# Mutating a nanobody against a SecDF head subdomain

Target sequence: MWRCVWGILFAVSATATMAAEPNPVAKQGEAFRVSPACLASAEAGVEDQTGLPVLYIRLDGAGGELLHDFTASRVGHTMRLVDGSGEPLMASAPVIQSPLDRALMLTGFESRREAEAVAKRLRRGDGACGPL

Starting nanobody: QVKLQESGGGLVQPGESLTLSCAVSVRSLSDYALGWYRQAPGKQREMVASISNLGPPRYLDSVKGRFTVSRDNTKNTVKLQMNSLKPEDTAIYYCNAKDLGSPDGPKYWGQGTQVTVSS

Predicted starting complex, target first:
């Protein structure tokens, strides 16, 4: 009886060493997922003083606790905010200025329409909120 | 109700430094964006520095490299370090806090502190 097929895939793990170039975004900071599981609201708007497009995000209480725990020991470091599919909410990984809680104002959108599109993705995403 | 109280203003010579401090009466600063504004006589109020809970501080172009804003959520304070002061920095300086929960989140202002740089 031919049992040779069992050993064929044991080399598959070696493909993980394909020497893909370091992804600078993947190395810059730890990721925190925002999804409907902790999203209380997401609203595009403009920053009053600049007129620039922004996205206001409010988490529920449980989401706020997760975000606070994630950020309290990471002040001065960068973080990545991602949606349910792992897509970034912002073009860059912002620096954590203080422990966060429930409210965020994201910046760096080219237009209000772009911020609205991100808000829509957040309301439709999957997965648990929190660190990845 | 959120109350803000500024301190640290005064009269100084050109090239000297001042540190402004603002005490913010909230349970937690975490959900607030904070900033410093100034108004000179006959001019509109202008943003000098702002610091949200996330992302880099922002500065008025004329103060970049001289002024530094910082926040301390454990002491419920925001500070403005002002170095290399110039006569054109003479103004009333106001502390500001904005609730980041929504576009319509309320804003709160202090009463202001006078900074005078002699010519």
């Amino acid at each position: 009886m031919w049992r040779c097929v069992w050993g064929i895939l044991f080399a598959v793990s070696a493909t993980a060493t394909m020497a893909a170039e370091p992804n600078p975004v993947a190395k810059q900071g730890e990721a925190f997922r925002v999804s409907p599981a902790c999203l209380a609201s997401a609203e595009a708007g403009v920053e009053d003083q600049t007129g620039l497009p922004v996205l206001y995000i409010r988490l529920d209480g449980a989401g706020g606790e997760l975000l606070h725990d994630f950020t309290a020991s990471r002040v001065g470091h960068t973080m990545r905010l991602v949606d349910g599919s792992g897509e970034p909410l912002m073009a860059s990984a912002p620096v954590i200025q203080s422990p966060l809680d429930r409210a965020l104002m994201l910046t760096g959108f080219e237009s209000r329409r772009e911020a609205e599109a991100v808000a829509k993705r957040l309301r439709r995403g999957d997965g648990a909120c929190g660190p990845l | 109700q959120v109350k803000l109280q500024e301190s640290g203003g005064g009269l100084v010579q050109p090239g000297e430094s001042l540190t402004l401090s603002c005490a913010v009466s909230v349970r937690s600063l975490s959900d607030y964006a904070l900033g410093w504004y100034r108004q000179a006589p006959g001019k509109q109020r202008e943003m000098v520095a702002s610091i949200s809970n996330l992302g880099p501080p922002r500065y008025l172009d004329s103060v970049k490299g001289r002024f530094t804003v910082s926040r301390d959520n454990t002491k419920n304070t925001v500070k403005l370090q002002m170095n290399s002061l110039k006569p054109e920095d003479t103004a009333i300086y106001y502390c500001n806090a904005k609730d980041l929960g929504s576009p319509d989140g309320p804003k709160y202002w202090g009463q202001g502190t006078q900074v005078t740089v002699s010519s």

The target was a SecDF P1 head subdomain-containing protein from Alloalcanivorax, and the binder a 119-residue nanobody. Both are numbered sequentially, without an antibody numbering scheme. All structures and changes in binding described here were computed, not observed in experiments.

The site combined strands and loops. The nanobody's CDR1 and CDR2 lay along target residues 94 to 103, while CDR3 reached target E43, D48, Y56 and M105. Each trial mutated the best design so far, called the template.

## Trial 1: I51->L and L100->Y

Binder I51 in CDR2 rested against target Q97, and binder L100 in CDR3 against target M105. With both mutated, the design was predicted to bind far worse. The new L51 had no steady contact. The tyrosine packed on target A103 and M105, but neighboring CDR3 residues lost contacts with target Y56 and E43. The ring may have displaced the loop, though either mutation could have been responsible.

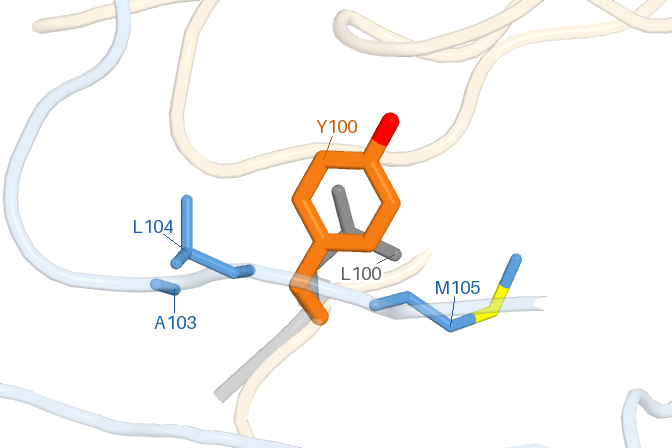
L100->Y beside target A103, L104 and M105, with the old side chain gray, the new one orange and target residues blue. Only one of the repeated predictions is pictured each time, with dashes for its possible hydrogen bonds; the text counts only contacts that most of the models share.

## Trial 2: L100->F and S102->K

Binder L100 packed on target M105, while nearby S102 only grazed target E43 and Y56. The modelled interaction got much weaker. The phenylalanine covered target A103 through M105, the lysine found no stable partner, and binder K98 again left target Y56. Crowding by a ring was plausible here too, but the lysine's share was unknown.

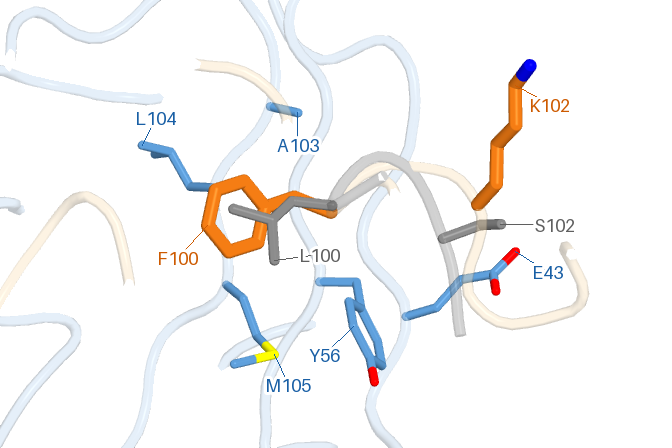
L100->F and S102->K with target E43, Y56, A103, L104 and M105.

## Trial 3: N53->F

In CDR2, binder N53 packed on target L100 and hydrogen-bonded to the backbone of target Q97 and A103. Phenylalanine ranked far worse. It kept the packing and the backbone-to-backbone bond with Q97, but lost the bond to A103. An amide can pair with exposed backbone and a phenyl ring cannot, which probably mattered.

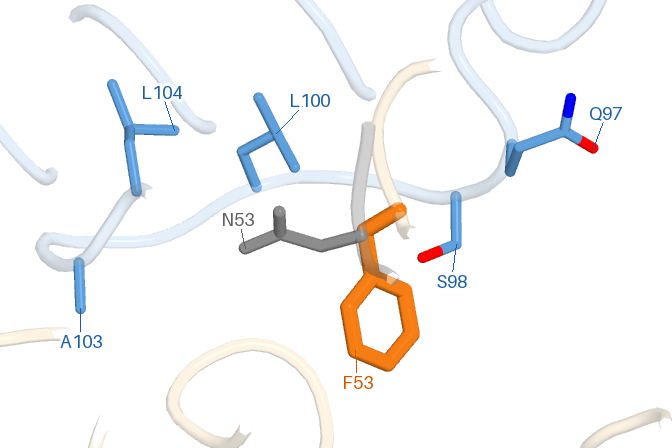
N53->F near target Q97, S98, L100, A103 and L104.

## Trial 4: S52->T

Binder S52, also in CDR2, brushed target Q97. Adding a methyl group left predicted affinity about the same. Threonine made equally little contact, apparently finding nothing to pack against, and the starting design remained the template.

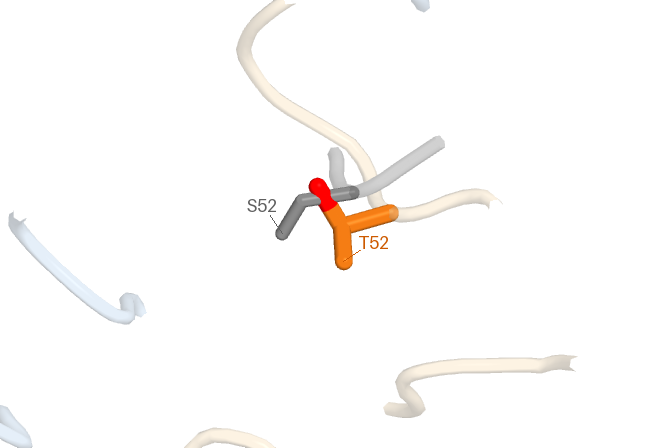
S52->T, with no target residue close enough to be drawn.

## Trial 5: K107->D

Binder K107 in CDR3 packed on target D48 and formed a salt bridge with it. Reversing the charge was computed to be favorable, and this design became the template. The aspartate only skimmed target Q49, but binder N53 and framework N73 gained backbone hydrogen bonds at target S98 and Q97, respectively. Giving up the salt bridge may have let the nanobody settle more closely against that loop.

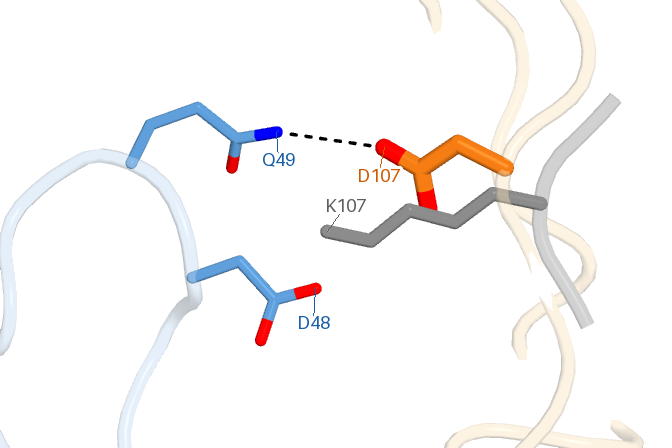
K107->D near target D48 and Q49.

## Trial 6: S52->T

Binder S52 now lay at the fringe of both target Q97 and M105. On this template, threonine was predicted to bind worse. Its own contacts stayed marginal, while the hydrogen bonds just gained by binder N53 and N73 disappeared. The branched side chain may have nudged CDR2 out of that arrangement.

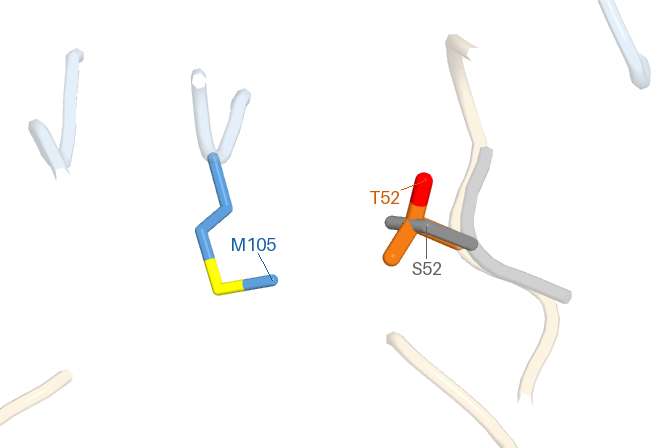
S52->T near target M105.

## Trial 7: L29->F and L100->A

Binder L29 in CDR1 made only glancing contact with target S98, and binder L100 still packed on target M105. Predicted affinity was lower for the pair. The phenylalanine had no lasting contact, and the alanine only brushed target Y56, I57 and A103 through M105. Binder D99 gained a salt bridge with target R58, but CDR2 lost contacts at target Q97 and S98, suggesting a costly shift in the pose.

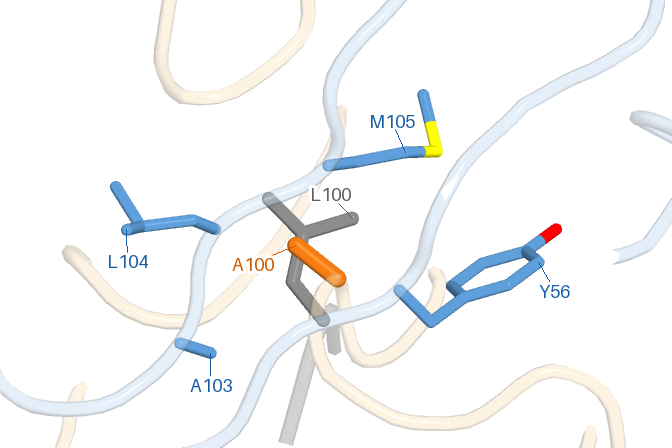
L100->A with target Y56, A103, L104 and M105.

## Trial 8: L54->N and L100->Y

Binder L54 in CDR2 sat against a hydrophobic patch of target M79, P94 and I96, and binder L100 against target M105. The double mutant ranked far worse, and no reliable pose emerged from which to read contacts. An amide would poorly suit that greasy patch, but the tyrosine had also appeared in a much weaker-ranking design, so neither could be singled out.

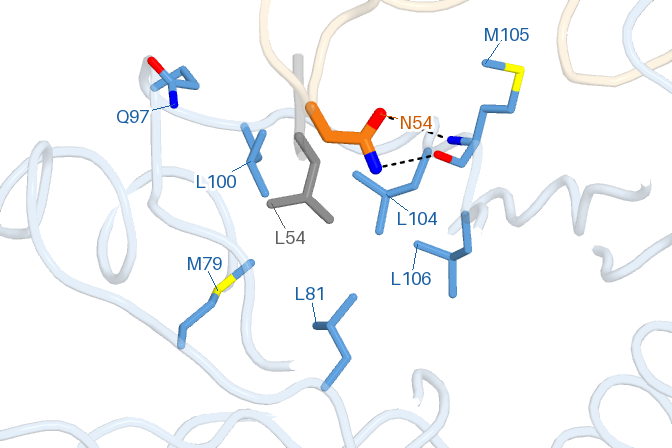
L54->N with target M79, L81, Q97, L100 and L104 through L106.

## Trial 9: L100->A

This trial shortened binder L100, the partner of target M105, on its own. The modelled interaction got weaker. Alanine made only light contacts, and the exchange from trial 7 recurred: binder D99 paired with target R58 while CDR2 lost contacts at target Q97 and S98. The alanine alone was therefore enough to produce that shift.

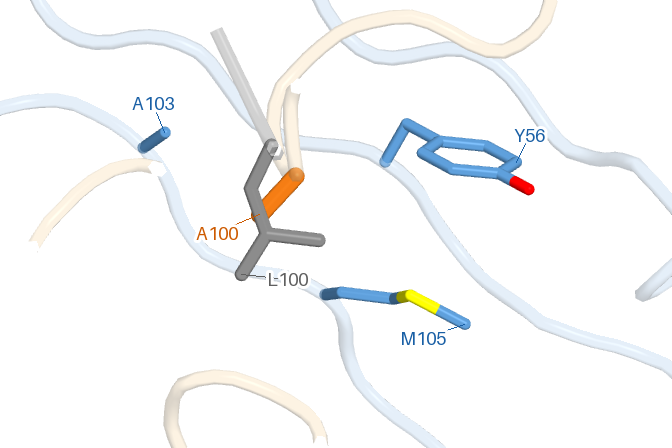
L100->A with target Y56, A103 and M105.

## Trial 10: R58->Y and L100->A

Binder R58 in CDR2 formed a salt bridge with target E47, and binder L100 leaned on target M105. Changing both was computed to be strongly unfavorable. The tyrosine packed on target L52 in place of the bridge, while the alanine packed on target A103 and M105 and made a backbone bond with the latter. The drop exceeded that for alanine alone, implicating the tyrosine, whose rigid ring may have fitted poorly.

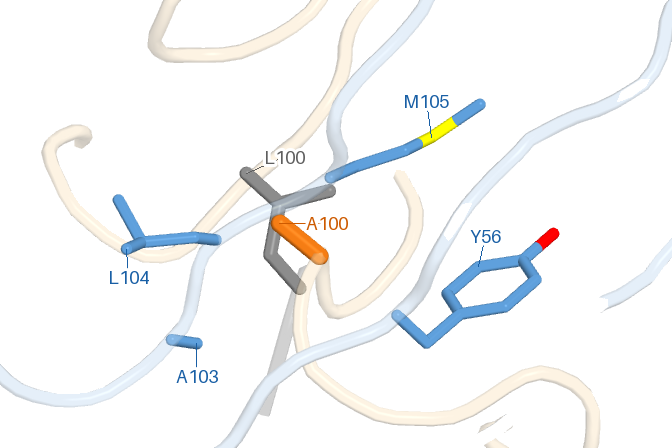
L100->A, made alongside R58->Y, with target Y56, A103, L104 and M105.

## Trial 11: P103->G

Binder P103 in CDR3 packed against target Y56. The glycine variant was predicted to bind worse. It lost that packing and only grazed target R58. Proline offers a ring to stack on tyrosine and also stiffens a loop, so glycine probably sacrificed both.

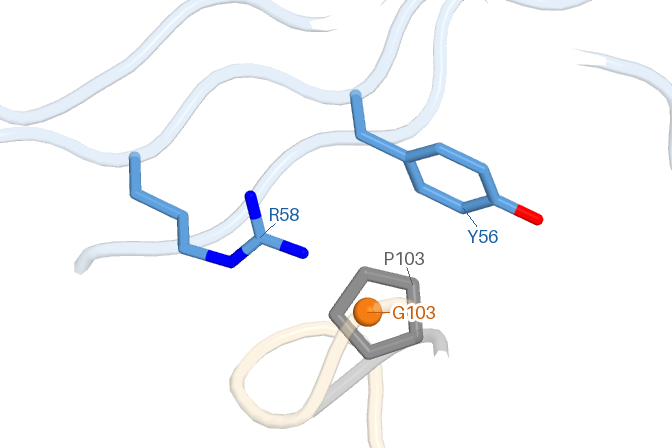
P103->G near target Y56 and R58.

## Trial 12: P56->A and L100->A

Binder P56 in CDR2 was in faint contact with target Q97, and binder L100 packed on target M105. Together the two alanines ranked better, giving a new template. A56 had no steady contact and A100 only light ones. Elsewhere, binder S28 and S30 gained hydrogen bonds to target D101, and framework M47 packed on target Q49.

Since L100->A alone had ranked worse, P56->A made the difference in this background, although it was never tried alone. Removing the proline may have freed CDR2 to adapt to a shifted pose.

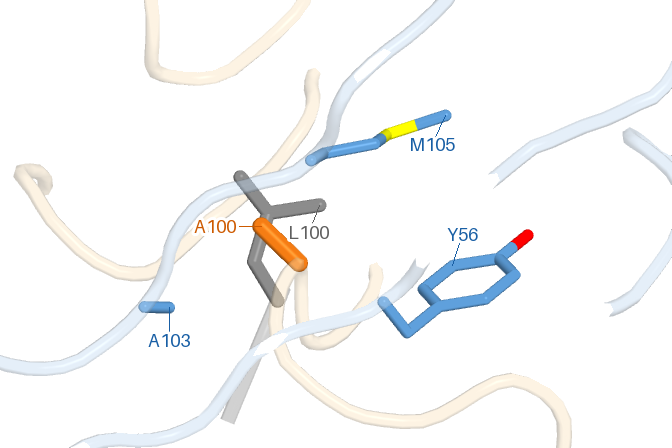
L100->A, made alongside P56->A, with target Y56, A103 and M105.

## Trial 13: G55->E

On the new template, binder G55 in CDR2 just reached target Q97. Glutamate lowered predicted affinity. It packed on and hydrogen-bonded to target T107, while binder R58 lost its bridge to target E47. Glycine permits backbone angles that other residues resist, so the new contact may have come with a strained loop.

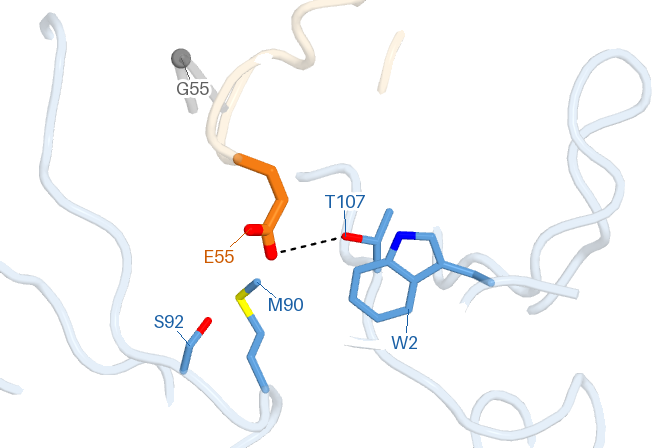
G55->E, with the old binder laid onto the new pose, near target W2, M90, S92 and T107.

## Trial 14: L54->Y

Binder L54 now packed on target L100. With tyrosine there, the design was predicted to bind far worse. Yet the ring touched target M79, L81, M90, P94, L100, L104 and L106, and the tyrosine hydrogen-bonded to the backbone of M79. These contacts did not explain the result, though the side chain may have been too large for the hydrophobic pocket.

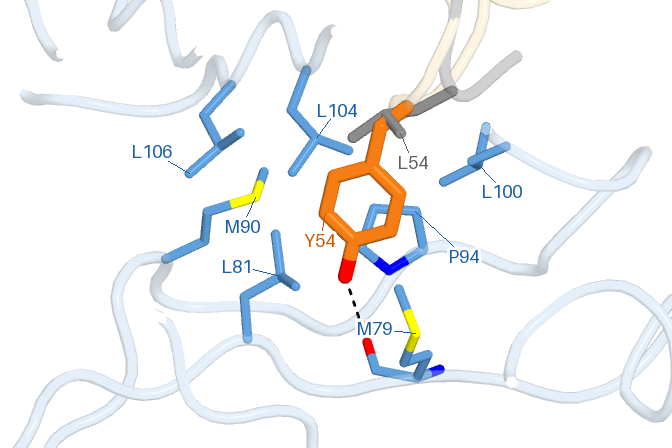
L54->Y among target M79, L81, M90, P94, L100, L104 and L106.

## Trial 15: R58->I

Binder R58 bridged to target E47 and packed on target L52. Isoleucine left the modelled interaction essentially unchanged, and the template stayed. It kept the L52 packing, and binder S52 gained packing on target M105. The salt bridge thus appeared dispensable here, hinting that tyrosine's earlier cost involved shape as well as charge.

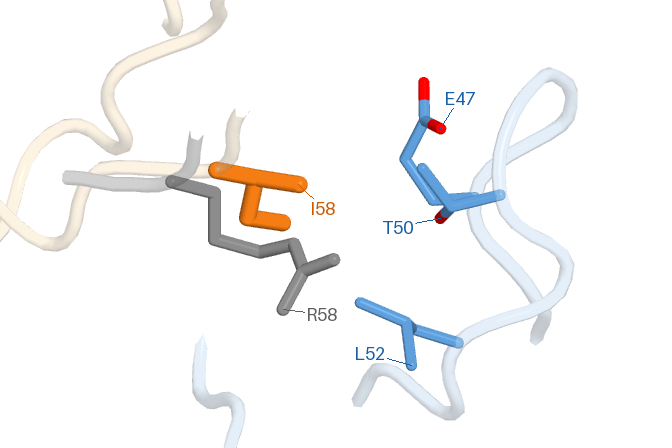
R58->I beside target E47, T50 and L52.

## Trial 16: S50->D

Binder S50 in CDR2 hydrogen-bonded to target E47. Aspartate was computed to be unfavorable. It held no steady contact, probably because a hydrogen-bond donor had become a negative charge facing another.

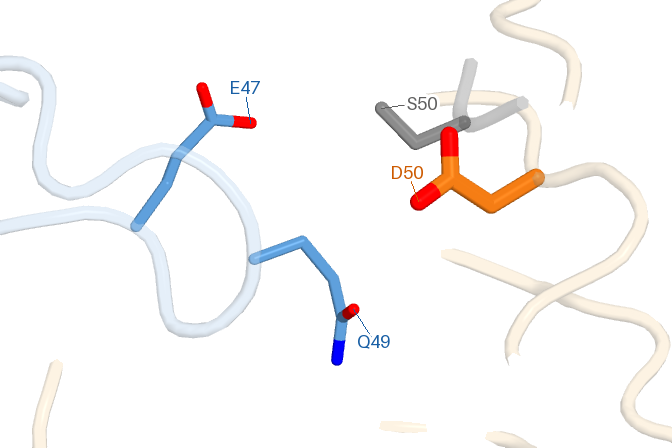
S50->D near target E47 and Q49.

## Trial 17: S52->T

Binder S52 now made light contact with target M105 alone. This time threonine raised predicted affinity, and it was kept. It packed on M105, and binder S30 gained contacts along target P99 through D101. The earlier mutations had probably brought the methyl group within reach of the methionine, which would explain why the same change had been neutral on one template and unfavorable on another.

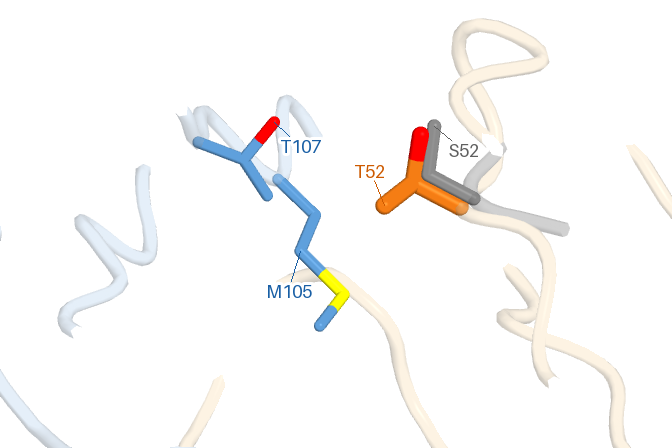
S52->T beside target M105 and T107.

## What this target wants from a binder

The best design carried S52->T, P56->A, L100->A and K107->D. It ranked far better than the start, with a confidently predicted interface.

Final nanobody: QVKLQESGGGLVQPGESLTLSCAVSVRSLSDYALGWYRQAPGKQREMVASITNLGAPRYLDSVKGRFTVSRDNTKNTVKLQMNSLKPEDTAIYYCNAKDAGSPDGPDYWGQGTQVTVSS

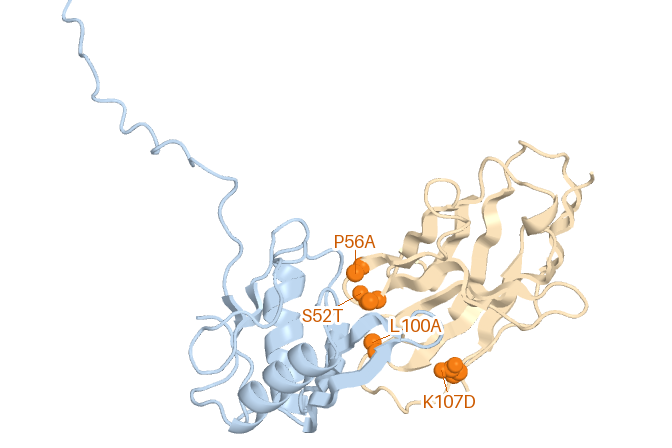
The final complex, with the target pale blue, the binder pale orange and side chains that differ from the start as orange spheres.

The predictions favored polar side chains along the target's exposed backbone. Binder S30 bonded to target P99, D31 to target R102 and A103, and N53 to target A103 and M105. Framework N73 engaged target S98, and the backbone of binder R45 and M47 held target Q49.

For packing, they favored modest side chains: binder L54 against target P94, L100 and L104, binder T52 against target M105, and binder P103 against target E43 and Y56. Glycine suited binder position 55, and alanine at 100 ranked well only alongside alanine at 56.

Target E47 suited a hydrogen-bond donor at binder position 50, and an acid there was disfavored. Binder D99 paired with target R58, but not every salt bridge was needed: binder position 58 accepted arginine or isoleucine, and 107 ranked better as aspartate than as a bridging lysine.

Above all, the predictions argued against new aromatic rings in the interface. Every design with one at binder position 53, 54, 58 or 100 ranked far worse, although only the first two were tested as single mutations.